Side-chain recognition between a minibinder and a SnoaL-like domain-containing protein

The target, a SnoaL-like domain-containing protein: MTAHTTAAAARIAPALTRWQQGIGAGDLDRIASAFTTDALFQGLLPEHSIGRAGVVAYYASQPVPLTVEYDVLRAHDLGDDAVVAYLEALFHLEGRDDIVTHLTLVFEREADDLLISHYHVSRVN

The starting binder, 65 residues long: SNGILTKAEVDAEIDEFMRQNPGLEDLSEAARLLRQFMARKGIPAKNFAALILRFAEIIFEKKAQ

In silico complex, binder last:
Amino acid sequence: MTAHTTAAAARIAPALTRWQQGIGAGDLDRIASAFTTDALFQGLLPEHSIGRAGVVAYYASQPVPLTVEYDVLRAHDLGDDAVVAYLEALFHLEGRDDIVTHLTLVFEREADDLLISHYHVSRVN
Amino acid sequence: SNGILTKAEVDAEIDEFMRQNPGLEDLSEAARLLRQFMARKGIPAKNFAALILRFAEIIFEKKAQ
Repeated sequence: MTAHTTAAAARIAPALTRWQQGIGAGDLDRIASAFTTDALFQGLLPEHSIGRAGVVAYYASQPVPLTVEYDVLRAHDLGDDAVVAYLEALFHLEGRDDIVTHLTLVFEREADDLLISHYHVSRVN
Repeated sequence: SNGILTKAEVDAEIDEFMRQNPGLEDLSEAARLLRQFMARKGIPAKNFAALILRFAEIIFEKKAQ
């Protein structure tokens, strides 16, 4: 993480690791644990997904297994309790073409964790 | 219409699903079992997102207590 190593990037790594590992394992509980209770989630569908339950419904509805690789392009502290980050994420879908995306994520503190509270994606390919 | 369950029908189907699966809280296991339940009952696949959403709402509501 030499080019984008900041305190902010280090603070969000645990939630991003949970998200990535949960997706790769098809582990809906682990995916949900990366998000705040009331998260706002804009996936690659027109409708928003709301809260951890909405996140679960979104990922449970994926038609094939997927994995994700990502790079944190920017991370910016918004005080002690929030971070905004910009990512590039590559989704590998079993038996289908990859999806290249850009993500804007907001992380907010919930208890002792910085978790994803806002998720917005744009497909680039 | 056209095989889309109403909110009341979603609630009823999830109540029955949970009665058939007492103590089920693992969301990935629930997603797998729910698809089997839907197939057995002839519930069209397009209702899966609404059904799993309702199940997950109930589970997270329980965990917050």

The site on the target is mainly helical. One part comprises Leu28, Asp29 and Ala32, with the loop residues Gly26 and Asp27 beside them. The other runs from Arg52 to Ser61 and presents several small side chains, including Ala53, Val56, Ala57 and Ala60, with Ser49 in a nearby loop. The binder lays its third helix against this second stretch, while the start of its second helix meets the first.

All structures and changes in binding described here are computed, and none has been checked by experiment. Each variant carries one mutation and is compared with the template, the best design up to that point.

1. Asparagine in place of the binder's Ser28 is predicted to be neutral. The serine, in the second helix, hydrogen-bonds to the backbone of target Gly26 and Leu28. Asparagine keeps the bond to Leu28 and gives up Gly26 for Asp27, with which it both hydrogen-bonds and packs. One set of polar contacts apparently substitutes for the other, and the template keeps serine.

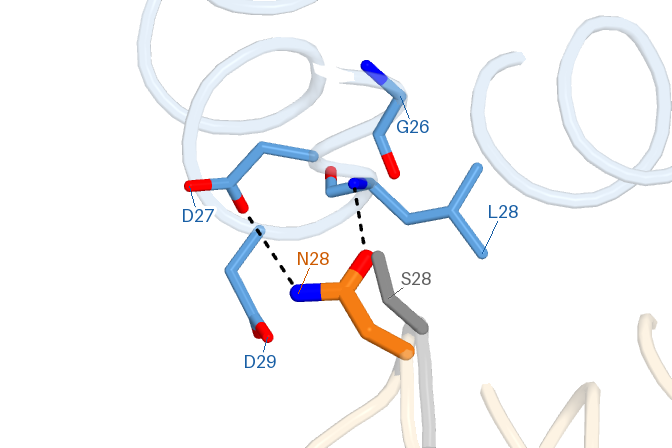
Asparagine in place of Ser28 near target Gly26, Asp27, Leu28 and Asp29, with the old side chain gray, the new one orange and the target's residues blue. Dashes in these pictures mark polar contacts in a single prediction; the description keeps to bonds found in a majority of the models.

2. With threonine in place of the binder's Phe48, predicted affinity falls. The phenyl ring, on the third helix, lies against target Ala60 and Ser61, whereas threonine only grazes Ser61. Such small target residues leave a surface that a large side chain can cover, and threonine is probably too short to do so. Phenylalanine stays.

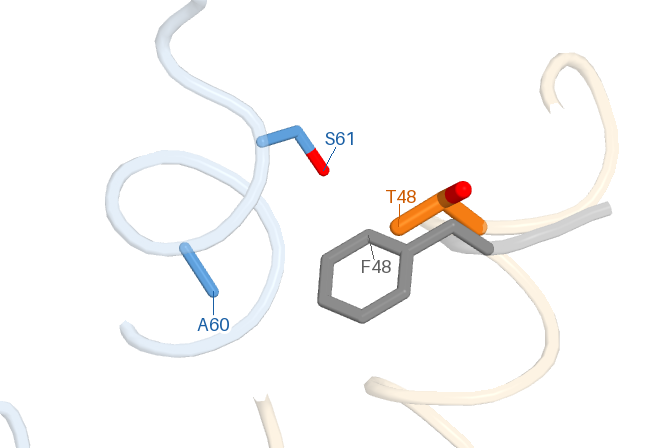
Threonine in place of Phe48, shown with target Ala60 and Ser61.

3. Glutamine in place of the binder's Phe60 ranks far lower. Phenylalanine, toward the other end of the third helix, rests on target Arg52, Ala53 and Val56. The model cannot place the variant on the target with confidence, so its contacts are unknown. A polar amide is presumably a poor replacement for a ring on a surface made of small nonpolar groups and, probably, the aliphatic part of an arginine.

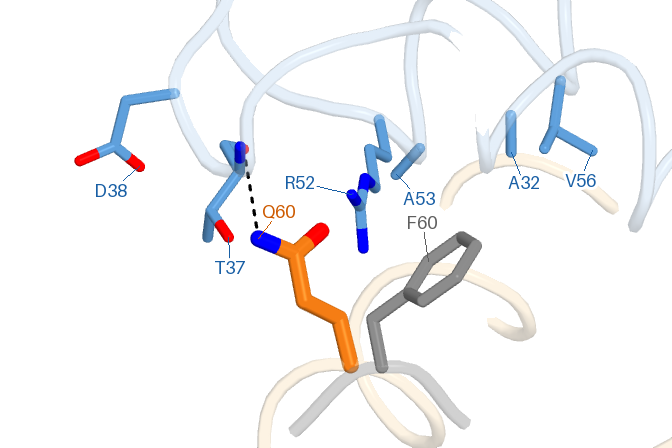
Glutamine in place of Phe60, shown with target Ala32, Thr37, Asp38, Arg52, Ala53 and Val56.

4. Glycine in place of the binder's Ser28 makes the design much less likely to bind, by the model. No reliable binding geometry emerges. Glycine has no side chain to hydrogen-bond with the target backbone, as both serine and asparagine can, and it also makes a helix more flexible. Either effect could account for the loss, and the variant is set aside.

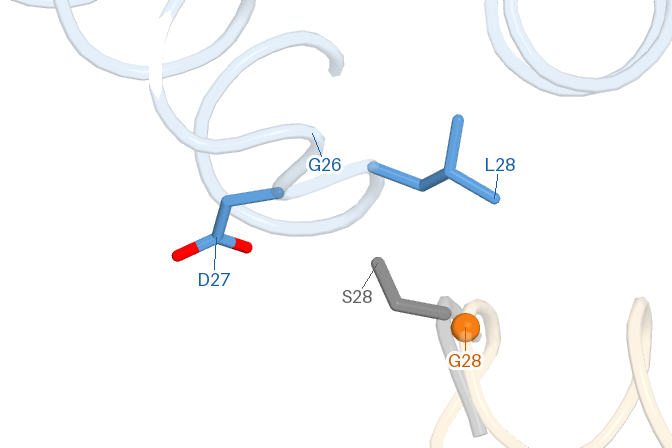
Glycine in place of Ser28, shown with target Gly26, Asp27 and Leu28.

5. Leucine in place of the binder's Ile52 is predicted to be strongly deleterious. Isoleucine, on the third helix, sits against target Ala57 and Ala60. Leucine leaves both and meets Val56 instead, and the binder's Phe48 loses its contact with target Ser61. The two side chains are isomers, so the likely cause is shape: branching one carbon farther from the backbone appears to redirect the bulk and disturb the neighboring packing.

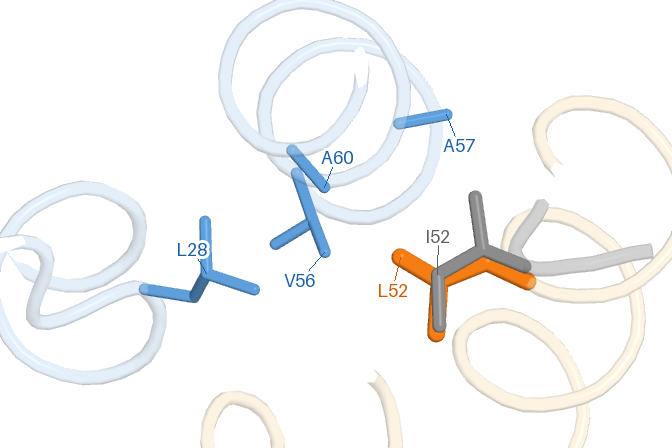
Leucine in place of Ile52, shown with target Leu28, Val56, Ala57 and Ala60.

6. With isoleucine in place of the binder's Leu27, predicted affinity falls sharply. Leucine, in the second helix, bridges the two parts of the site by touching target Leu28, Asp29 and Val56. Isoleucine retains Leu28, Val56 and a backbone hydrogen bond to Asp29, but no longer packs against Asp29. The binder's Phe48 also parts from target Ser61, and its Ala56 from target Val56. A branch next to the backbone may alter how the whole binder seats, so leucine is retained.

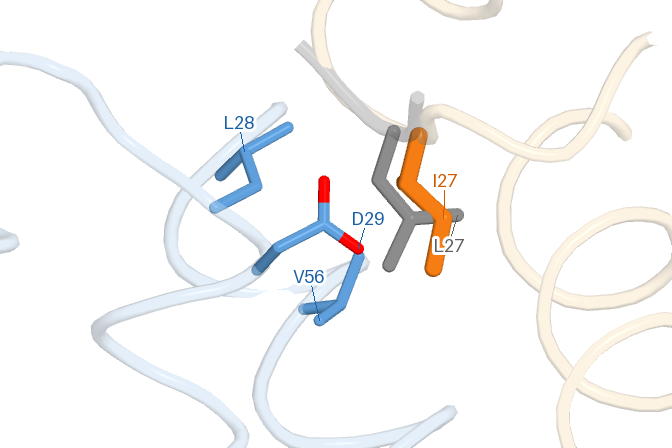
Isoleucine in place of Leu27, shown with target Leu28, Asp29 and Val56.

7. Methionine in place of the binder's Phe60 ranks lower. It still reaches target Arg52 and Ala53 but misses Val56. The penalty is smaller than with glutamine, which suggests that a long nonpolar chain does part of the ring's work while lacking the breadth to cover the whole patch.

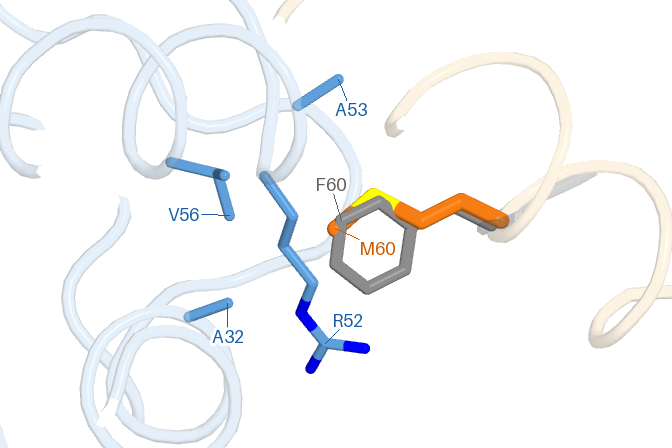
Methionine in place of Phe60, shown with target Ala32, Arg52, Ala53 and Val56.

8. Alanine in place of the binder's Phe60 lowers predicted affinity greatly. The position of the binder on the target becomes uncertain. A methyl group is nonpolar but can hardly span target Arg52, Ala53 and Val56. Taken with glutamine and methionine, this implies that the position needs both size and hydrophobic character, and phenylalanine remains in the template.

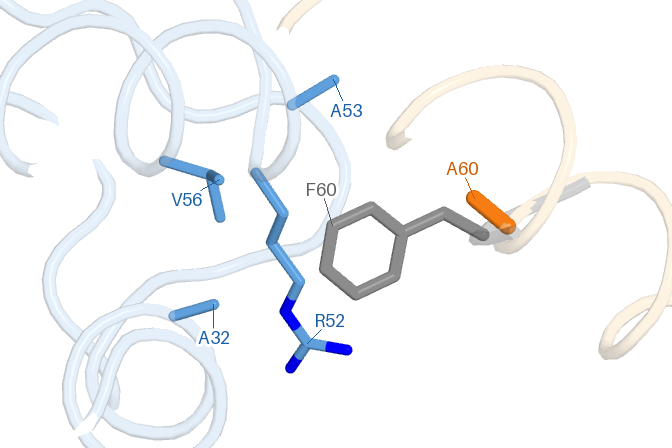
Alanine in place of Phe60, with the variant overlaid on the earlier design's pose beside target Ala32, Arg52, Ala53 and Val56.

9. With tyrosine in place of the binder's Ala49, predicted affinity rises. Alanine, on the third helix, makes only glancing contact with target Ala57 and Ser61. Tyrosine packs against Ala57 and extends to the loop, where it hydrogen-bonds with target Ser49. The ring seems to occupy space that alanine leaves empty, although its contribution cannot be separated here from that of the hydroxyl. This variant becomes the template.

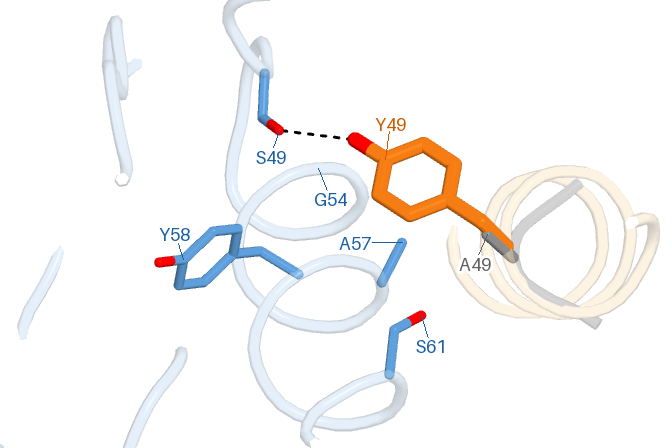
Tyrosine in place of Ala49, shown with target Ser49, Gly54, Ala57, Tyr58 and Ser61.

10. Arginine in place of the binder's Lys63 is predicted to be beneficial. Both residues form a salt bridge from the end of the third helix to target Asp29, so the contacts alone do not explain the gain. A guanidinium group can engage both oxygens of a carboxylate and may give a better geometry. Arg63 is carried forward together with Tyr49.

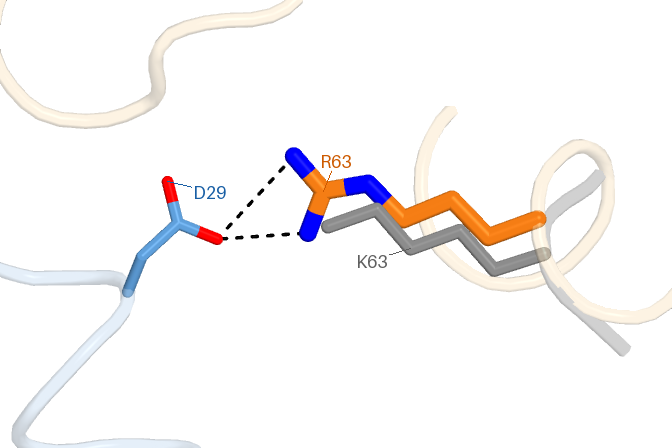
Arginine in place of Lys63, shown with target Asp29.

11. Serine in place of the binder's Thr6 leaves predicted affinity essentially unchanged. The position lies in a loop near the amino terminus, and neither residue makes lasting contact with the target. Removing a methyl group away from the interface would be expected to matter little. The template keeps threonine.

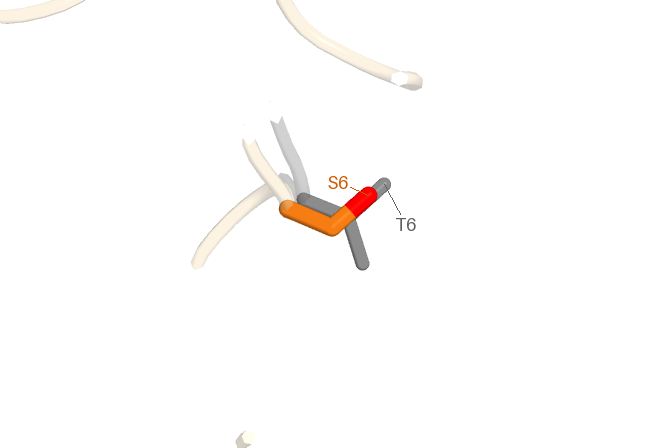
Serine in place of Thr6, with no target residue near enough to be drawn.

12. Glutamate in place of the binder's Asp26 ranks far lower. The aspartate occupies the loop just before the second helix, close to the like charge of target Asp29. The variant has no dependable bound arrangement, so any explanation is tentative. The longer chain might bring the negative charges closer, or it might fail to cap the start of the helix, a role that aspartate often fills. Aspartate is kept.

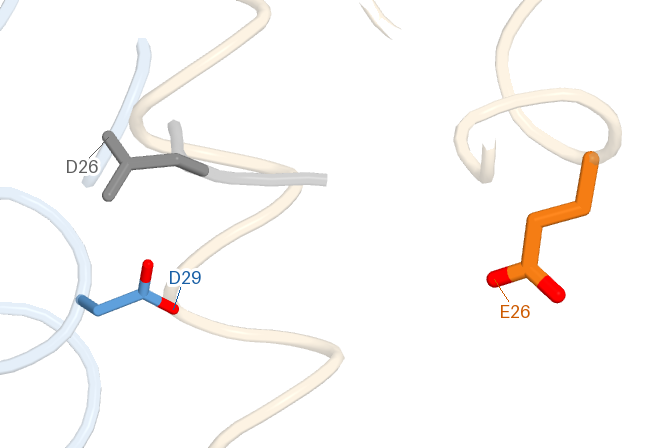
Glutamate in place of Asp26, with the variant overlaid on the earlier design's pose beside target Asp29.

13. Glutamine in place of the binder's Glu57 ranks about level with the template. Either side chain leans from the third helix onto target Ala53. Their shapes are nearly identical, and the contact probably depends on their shared carbon chain, with little role for the charge. The mutation is not adopted.

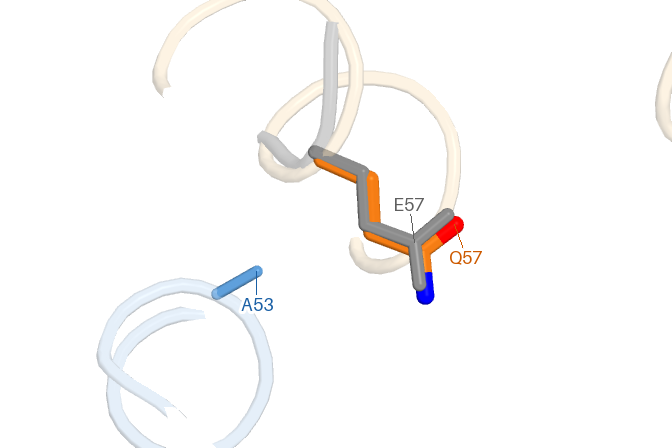
Glutamine in place of Glu57, shown with target Ala53.

14. With lysine in place of the binder's Ser28, the design is about as likely to bind, by the model. Lysine exchanges serine's hydrogen bonds for one to the backbone of target Ala25, and it packs against Gly26. Serine, asparagine and lysine thus all find backbone partners here, which may be what distinguishes them from glycine. The binder's Tyr49 loses its hydrogen bond to target Ser49 without a net penalty, so that bond may be dispensable or offset by the new contacts. Serine stays.

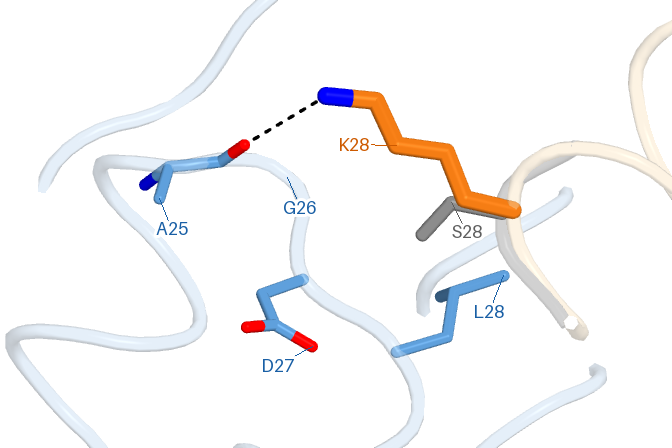
Lysine in place of Ser28, shown with target Ala25, Gly26, Asp27 and Leu28.

15. Isoleucine in place of the binder's Leu27, now in the template containing Tyr49 and Arg63, is predicted to be strongly deleterious. As in variant 6, it touches target Leu28 and Val56 but loses the packing against Asp29, and the binder's Ala56 separates from target Val56. This time Phe48 of the binder keeps its contact with target Ser61. The losses common to both variants point to a poor fit around target Asp29 and Val56.

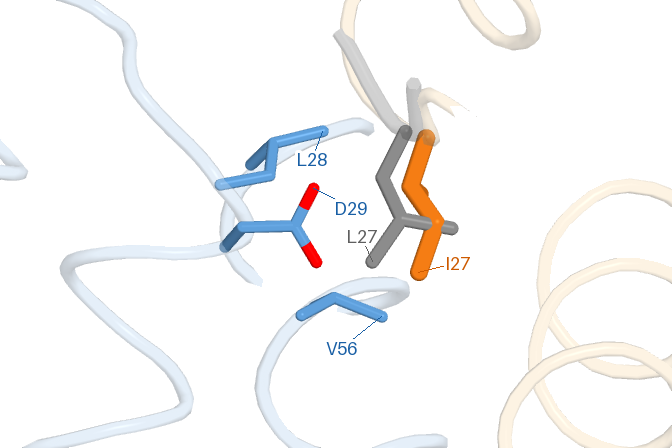
Isoleucine in place of Leu27, shown with target Leu28, Asp29 and Val56.

16. Methionine in place of the binder's Ile52 is predicted to be neutral. It preserves the packing against target Ala57 and Ala60 that leucine loses. An unbranched, flexible chain can presumably adapt to the space that isoleucine fills, so reaching these alanines seems to matter more than having a branch next to the backbone. The template is unchanged.

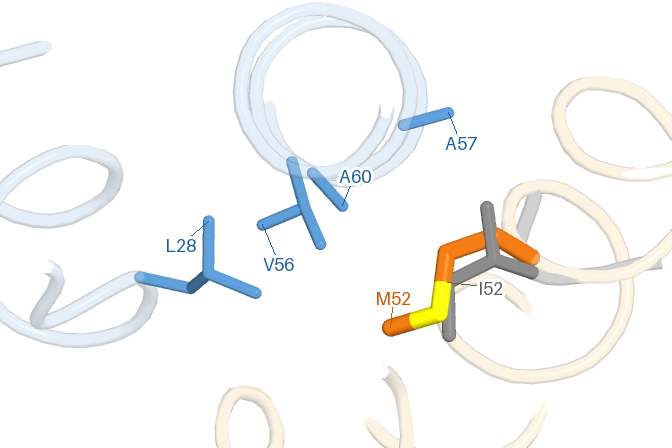
Methionine in place of Ile52, shown with target Leu28, Val56, Ala57 and Ala60.

The best design overall is variant 10, with tyrosine in place of Ala49 and arginine in place of Lys63. It ranks far higher than the starting binder, and its interface is predicted with confidence.

Its sequence: SNGILTKAEVDAEIDEFMRQNPGLEDLSEAARLLRQFMARKGIPAKNFYALILRFAEIIFEKRAQ

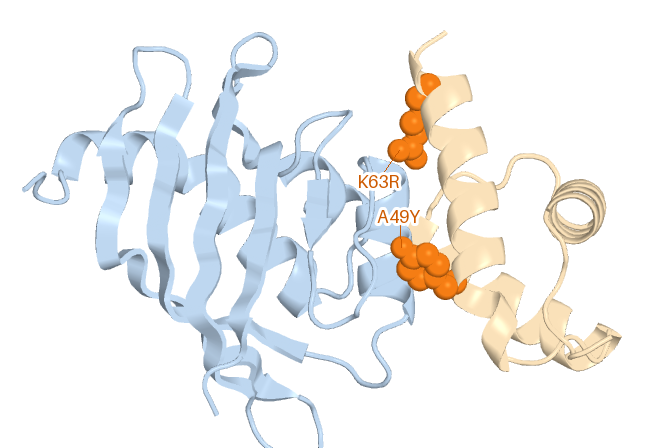
The whole final complex, with the target pale blue, the binder pale orange and the side chains that differ from the start as orange spheres.

Against this target, the predictions favor large, well-fitted side chains that cover the small residues of the helix from Arg52 to Ser61. On the binder, these are phenylalanine at 60 over target Arg52, Ala53 and Val56, phenylalanine at 48 over target Ala60 and Ser61, and tyrosine at 49 over target Ala57. Position 52 takes isoleucine or methionine, either of which reaches target Ala57 and Ala60. The binder's Leu53 and Ala56 complete this face but are untested, and its position 57 accepts glutamate or glutamine.

Around target Asp29, the predictions favor leucine at binder position 27, arginine over lysine at 63 for the salt bridge, and aspartate over glutamate at 26. Position 28 tolerates polar side chains of various lengths that can hydrogen-bond to the target backbone. The changes to avoid in the binder are smaller or more polar replacements for the phenylalanines, glycine at 28, and three substitutions that look conservative on paper: glutamate at 26, isoleucine at 27 and leucine at 52.